The target, a thiaminase-2/PQQC domain-containing protein from Chloroflexota: MVWFDQLLTPELRSLRERILHHPFWSGIETGTLARERLGLFALQDWLIVQDAYRLDGLAIARAAPNLELQEMLIDKLVAKKGGPELLLRFGAAVGVPRAAFAQVEPLAACLALLNFFYWIVETGTPLEWLAAVGASEEVFAQLCLRVYPALMRHYKLEASQVAFFSAHLAISEQLTPLERWLSERHFEPAERQRLTQVIRLSHQYEMQFYDAVLQAPLASA

The starting design, a 67-residue minibinder: MSEEAEEDLEEIRELVEEFEENGSGADERSEYRKKIFRAARRLVERHDAEELIEVSGELSSLIYRVF

Modelled complex:
């Protein structure tokens, strides 16, 4: 259904299902995930979120001289505006003070996802960038929708404290013109092969991110 | 589940079915996507966590079909 759906092989669809059912996320949904894991998630996701505007700005610059695509990428950045503050608010709600975000010690697998995004935005095409982040954003929006009420019910959080998650429906809606524009494109065989490869890497790094957050030793008192 | 939450969810079910049946072109898919996400946001904004937990699995599945 989505613009890159024509790029998803059975193997990629299976990988997406594994992410959608990852124990980190299902643990939130059932309330069995330790609250400290939510704090660790916020800290590690900050590695990417704090750089989100920089990454989007690089993508906009790389789309030149395609003005139509640049305008779509600007709209994408605007749709995501405010996200860093929402993540910090979530972190505070689950016991991570704002000061802790100034000096996040990265987990290697979480930093690897950030490095992958920088690699693609610097070395890939604008379409490769959109495939890399779009694949993750669509899966993440679904995860957010599933865990949003569970965060409030099981972890006793207020709607304003978990707005980072609920905001993704509005972001997804605002990206409809970009999705439409992309869905009208034809991909040459070599381009399709490269885009499929980028999507696979994006999902593999995303899976490793969630594995690391679920499995990392928690700090001792 | 409240009757109001069930009505909101049913609206989304119907829109997703129409999207899958009538989404022959990019413009039509975009119009349905917009309607579906707006309806999903309305459901999420109007109902409390206990009601949303009851519907979030189906809502997520419906939204997945539109991505």
């Amino acid at each position: 259904m989505v613009w890159f759906d024509q790029l998803l092989t059975p193997e990629l669809r299976s990988l997406r299902e594994r992410i959608l059912h990852h124990p980190f996320w299902s643990g939130i949904e059932t309330g069995t995930l330790a609250r400290e894991r939510l704090g660790l998630f916020a800290l590690q996701d900050w590695l990417i979120v704090q750089d989100a505007y920089r990454l989007d700005g690089l993508a906009i610059a790389r789309a030149a001289p395609n003005l139509e695509l640049q305008e779509m990428l600007i709209d994408k950045l605007v749709a995501k505006k405010g996200g860093p503050e929402l993540l910090l608010r979530f972190g505070a709600a689950v016991g991570v003070p704002r000061a802790a975000f100034a000096q996040v010690e990265p987990l290697a697998a979480c930093l690897a996802l950030l490095n992958f995004f920088y690699w693609i935005v610097e070395t890939g095409t604008p379409l490769e960038w959109l495939a890399a982040v779009g694949a993750s954003e669509e899966v993440f929006a679904q995860l957010c929708l599933r865990v949003y009420p569970a965060l409030m019910r099981h972890y006793k959080l207020e709607a304003s404290q978990v707005a980072f998650f609920s905001a993704h429906l509005a972001i997804s809606e605002q990206l409809t013109p970009l999705e439409r524009w992309l869905s009208e494109r034809h991909f040459e065989p070599a381009e399709r092969q490269r885009l499929t490869q980028v999507i696979r890497l994006s999902h593999q790094y995303e899976m490793q991110f969630y594995d690391a957050v679920l499995q990392a030793p928690l700090a001792s008192a | 589940m409240s009757e109001e939450a069930e009505e909101d969810l049913e609206e989304i079910r119907e829109l997703v079915e129409e999207f899958e049946e009538n989404g022959s072109g990019a413009d039509e898919r975009s119009e349905y996507r917009k309607k579906i996400f707006r309806a999903a946001r309305r459901l999420v904004e109007r109902h409390d966590a206990e009601e949303l937990i009851e519907v979030s699995g189906e809502l997520s599945s419906l939204i997945y079909r539109v991505f």

The site is mostly helical, with the target's L145, Y148, P149 and L169 set among charged residues such as R153, E173 and E179. The binder meets it with helices 2 and 3. Every structure and binding outcome here is a computed prediction, with no experiment behind it. Each variant is built from, and compared with, the best design so far, called the incumbent.

Q: Binder F37 lies against target L169, S172 and E173, while binder R41 touches L169 and A170 and forms a salt bridge with E173. Would F37L with R41Y disrupt binding?

A: Yes, severely, in the prediction. The variant finds no reliable placement. Removing both a ring and a positive charge may undermine this patch.

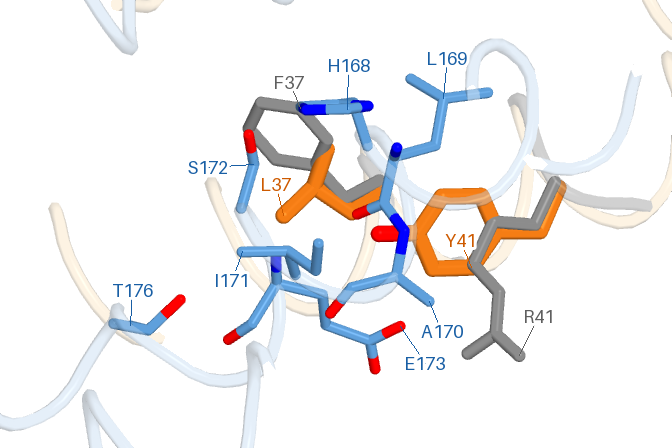
F37L and R41Y overlaid on the incumbent's pose near target L169 and E173, with old side chains gray, new ones orange and target residues blue. Here and below, any dashes link polar atoms that lie close in one sampled model; the description keeps to bonds found in a majority of the models.

Q: Binder R38 forms a salt bridge with target E173, and binder S60 rests on target R146. What's the effect of R38Y with S60E?

A: Negative, with a large predicted loss. The binding geometry is uncertain, and neither substitution can be blamed alone.

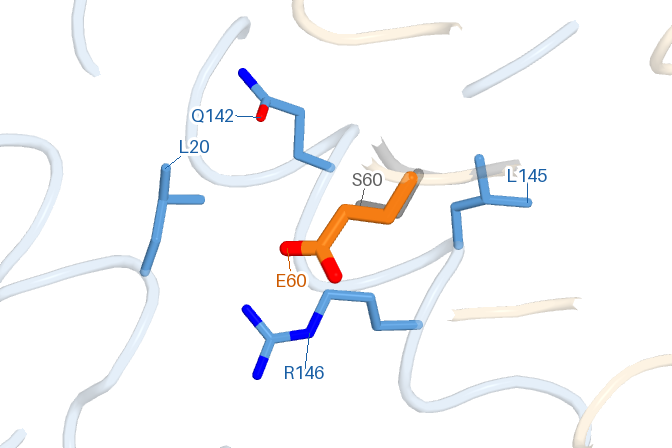
S60E overlaid on the incumbent's pose near target Q142, L145 and R146.

Q: Binder I53 sits against target P149, A150 and R153. Does the I53M variant hold on as well as before?

A: Yes, and even better, as modelled. M53 keeps those neighbors and adds target H154, probably because methionine is longer and unbranched. This becomes the incumbent.

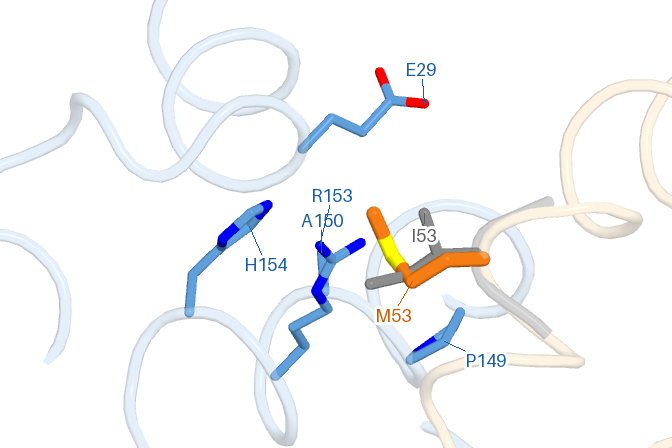
I53M beside target P149, A150, R153 and H154.

Q: Would F37Y, adding a hydroxyl to the binder ring that covers target L169, S172 and E173, disrupt binding?

A: Yes, predicted binding falls sharply. Y37 trades target L169 for T176, and binder R33 loses its hydrogen bonds to target S172 and T176. The hydroxyl may force the ring out of a snug position.

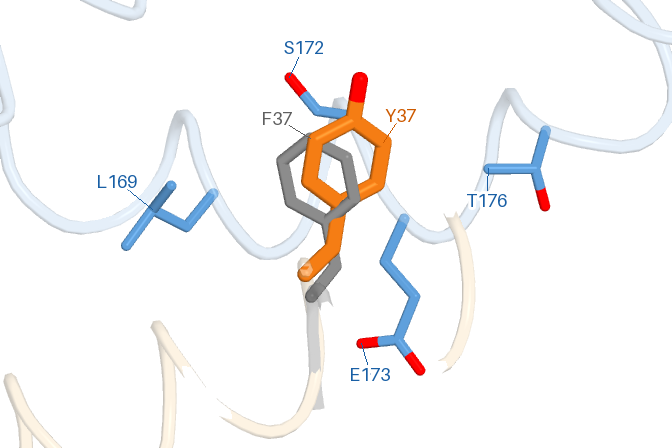
F37Y among target L169, S172, E173 and T176.

Q: What's the effect of F37L alone, at that same spot on target L169, S172 and E173?

A: Negative, according to the prediction. L37 keeps S172 and E173 but misses L169. Leucine is hydrophobic too, yet seems too small to replace the ring.

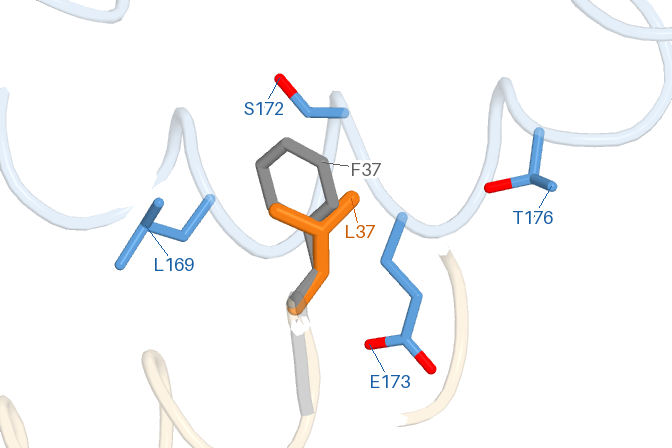
F37L next to target L169, S172 and E173.

Q: Binder L52 contacts target Y148 and P149, and binder S56 grazes target L145, R146 and P149. Does the L52H, S56R variant hold on as well?

A: No, it is predicted to hold far less well, and no dependable pose emerges. Histidine may be too polar here, or arginine too bulky and too near the target's positive R146.

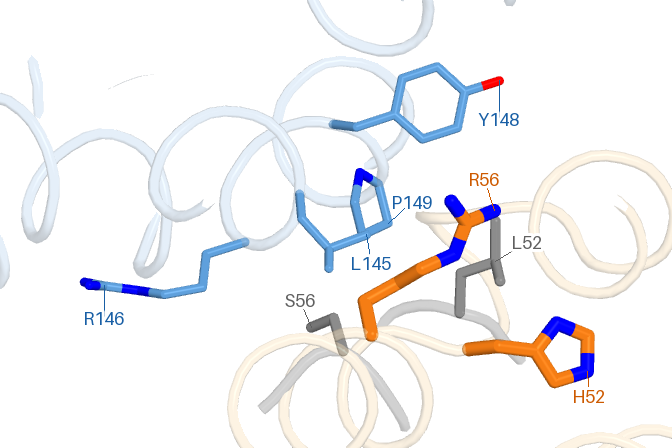
L52H and S56R overlaid on the incumbent's pose by target L145, R146, Y148 and P149.

Q: Binder D27 pairs with target R180, while binder R41 bridges to target E173 and touches L169 and A170. Would D27N with R41K disrupt binding?

A: Yes, the computed loss is large. N27 has no lasting partner, and K41 keeps only A170. Losing both salt bridges is a plausible cause, even though lysine retains the charge.

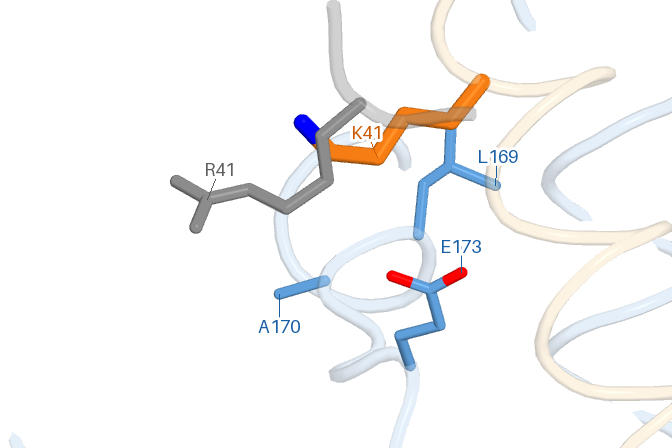
R41K near target L169, A170 and E173.

Q: Binder Y64 touches target Q142. Binder F67 contacts target V2, E138, A141 and Q142, with a backbone hydrogen bond to V2. What's the effect of Y64S with F67M?

A: Positive, in the prediction, and both are carried forward. S64 still meets Q142, M67 shifts its backbone bond to target M1, and binder S60 gains a hydrogen bond to the Q142 backbone. Shedding the rings may let this end settle closer, though the credit is shared.

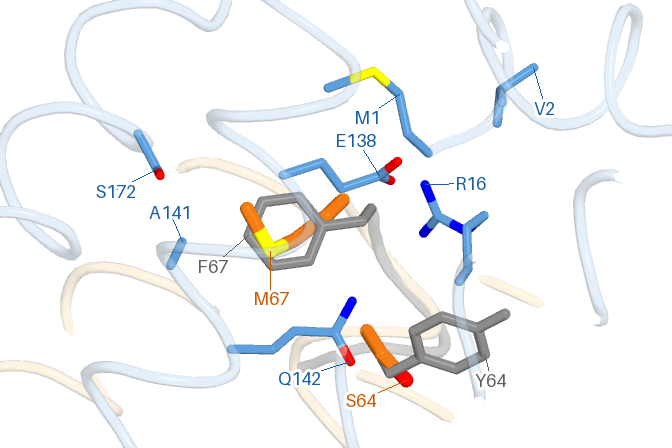
Y64S and F67M near target M1, V2, E138 and Q142.

Q: Binder F37 and R41 both meet target L169 and E173. Does the F37Y, R41K variant hold on as well as the incumbent?

A: No, its modelled hold is much weaker. Y37 again leaves L169, and K41 makes only glancing contact, without the salt bridge. Since F37Y was costly alone, lysine's share is unclear.

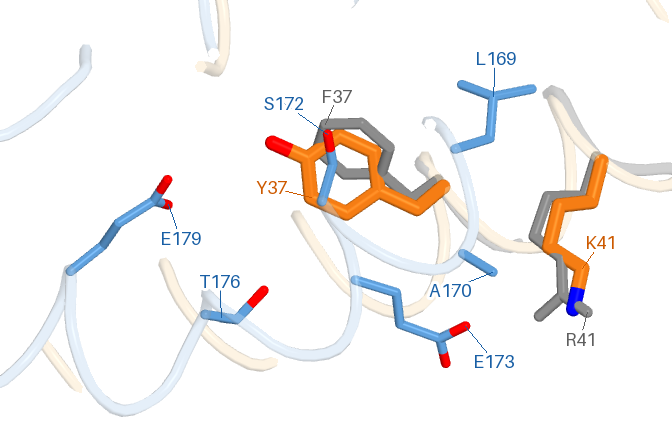
F37Y and R41K by target L169, A170, S172 and E173.

Q: Binder R33 hydrogen-bonds to target T176 and the S172 backbone, and binder S64 touches target Q142. Would R33K with S64Q disrupt binding?

A: Yes, badly, by the prediction. K33 swaps those bonds for a salt bridge to target E179, and Q64 hydrogen-bonds to target E17. Meanwhile binder F37 slips off target L169, which may outweigh the new links.

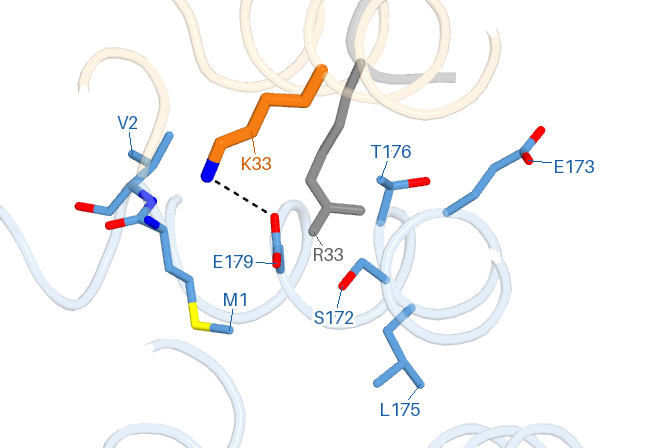
R33K near target S172, T176 and E179.

Q: Binder S30 brushes target T176 and R180, and binder S64 sits by target Q142. What's the effect of S30M with S64R?

A: Negative, as computed. M30 makes fuller contact and R64 bridges to target E17, but binder S60 loses its bond to the Q142 backbone. A long side chain at 64 may prop this end away.

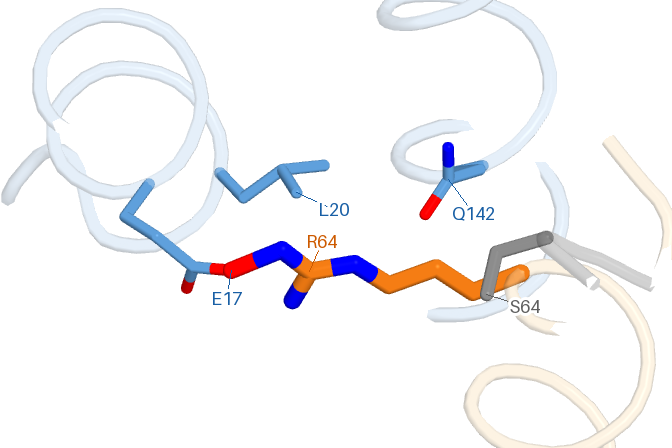
S64R beside target E17, L20 and Q142.

Q: Binder E50 makes only light contact with target R153. Does the E50D variant hold on as well?

A: Yes, about as well, in the model. D50 forms a salt bridge with R153, but water may compete for such a pairing. The incumbent keeps E50.

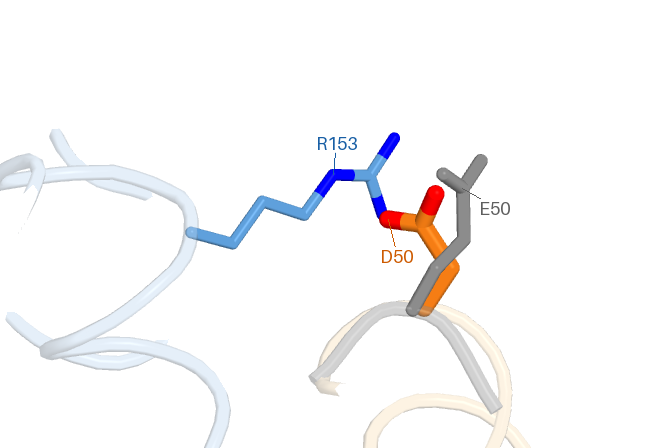
E50D facing target R153.

Q: Binder R38 now just skims target E173, and binder V44 touches target Y148 and L169. Would R38D with V44L disrupt binding?

A: No, it enhances predicted binding, and both join the incumbent. D38 has no consistent partner, while L44 keeps Y148 and L169, perhaps filling the space better. Binder R29 and R33 gain salt bridges to target E179 as R33 gives up its bonds to S172 and T176. Neither substitution can claim the gain alone.

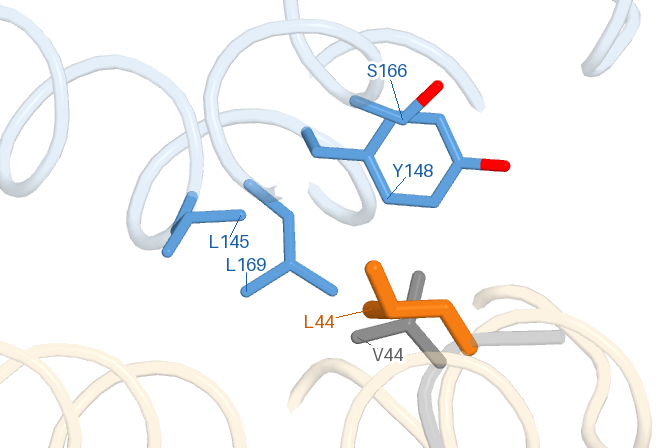
V44L among target L145, Y148 and L169.

Q: In this incumbent, binder F37 still covers target L169, S172 and E173. What's the effect of F37L here?

A: Negative, and the predicted drop is large. This time L37 keeps L169 but loses E173, and binder R41 lets go of L169. Leucine apparently cannot span the whole patch.

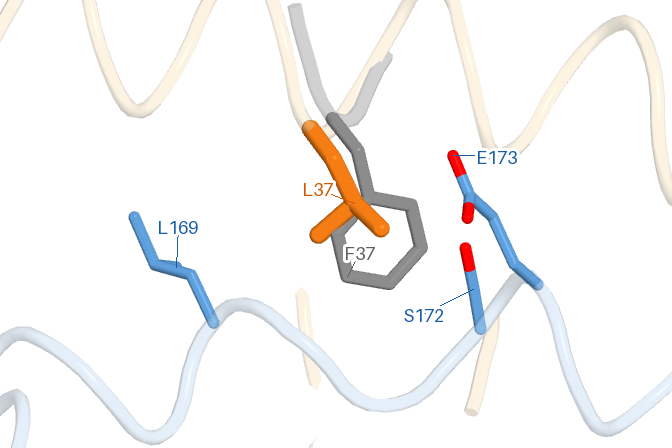
F37L alongside target L169, S172 and E173.

Q: Binder R33 rests on target T176 and bridges to E179, while binder K34 has no regular partner. Does the R33K, K34R variant hold on as well?

A: No, it is expected to hold less well. K33 keeps the same partners and R34 grazes target E173. Binder D38 ends up near the like-charged E173, and binder S64 loses a hydrogen bond to target R16. These indirect shifts may matter, as the substituted residues' contacts explain little.

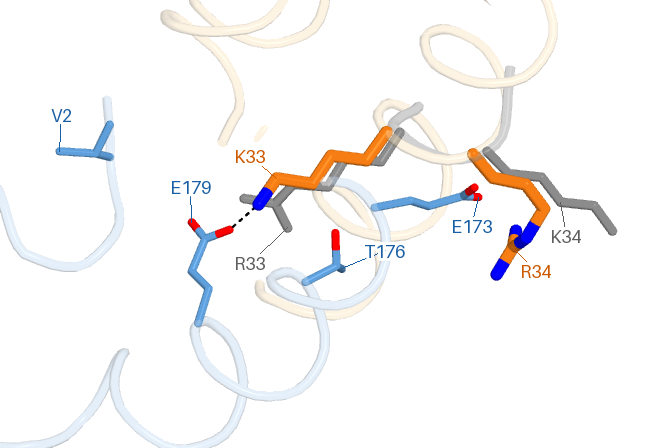
R33K and K34R near target E173, T176 and E179.

Q: Binder E50 still only brushes target R153. Would E50D disrupt binding in this background?

A: No, predicted binding looks undisturbed. D50 leans on R153 and forms the salt bridge, again with no clear benefit, so E50 stays.

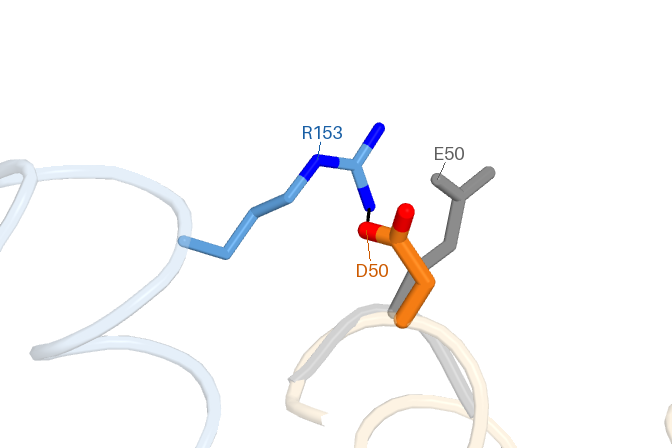
E50D next to target R153.

Q: Binder I63 lies against target L145 and L169. What's the effect of I63V?

A: Neutral, in the prediction. V63 reaches both leucines, suggesting that the extra carbon matters little. The incumbent keeps I63.

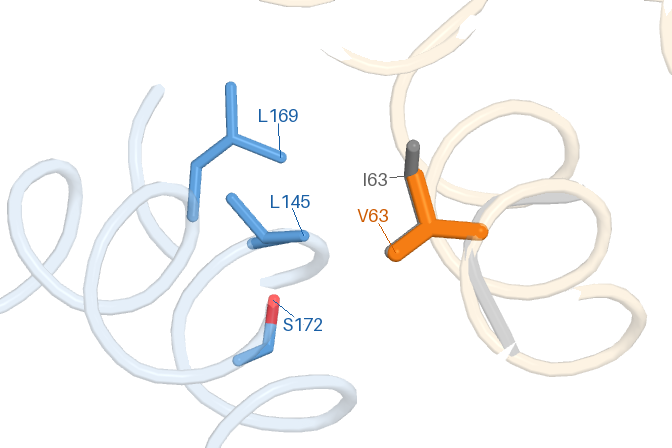
I63V by target L145, L169 and S172.

The best design overall carries R38D, V44L, I53M, Y64S and F67M. It is predicted to bind far better than the start, with a confidently modelled interface.

Its sequence: MSEEAEEDLEEIRELVEEFEENGSGADERSEYRKKIFDAARRLLERHDAEELMEVSGELSSLISRVM

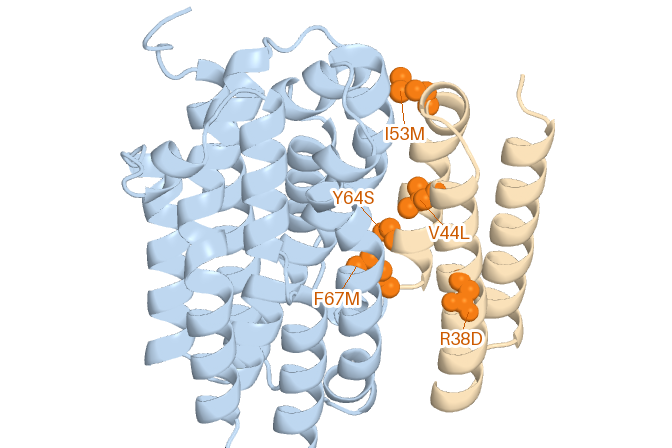
The final complex, with the target pale blue, the binder pale orange and side chains that differ from the start as orange spheres.

What does this target want? The predictions favor hydrophobic coverage of its L169 and its L145 to H154 stretch. The clearest preference is phenylalanine at binder position 37, spanning target L169, S172 and E173. Methionine at binder 53 reaches from target P149 to H154. Binder leucines at 44 and 52 cover target Y148, and either isoleucine or valine serves at 63.

Around that core, the predictions favor binder arginines at 41, facing target E173, and at 33, facing E179 alongside binder R29. Small serines at binder 56, 60 and 64 fit near target R146 and Q142, with methionine at 67 by target E138. These preferences are less certain, because they rest on paired substitutions.

Avoid leucine or tyrosine at binder 37, and be wary of lysine at 33 or 41 and of long polar side chains replacing those serines. An added salt bridge is no guarantee either: at binder 50, it brings no clear predicted gain.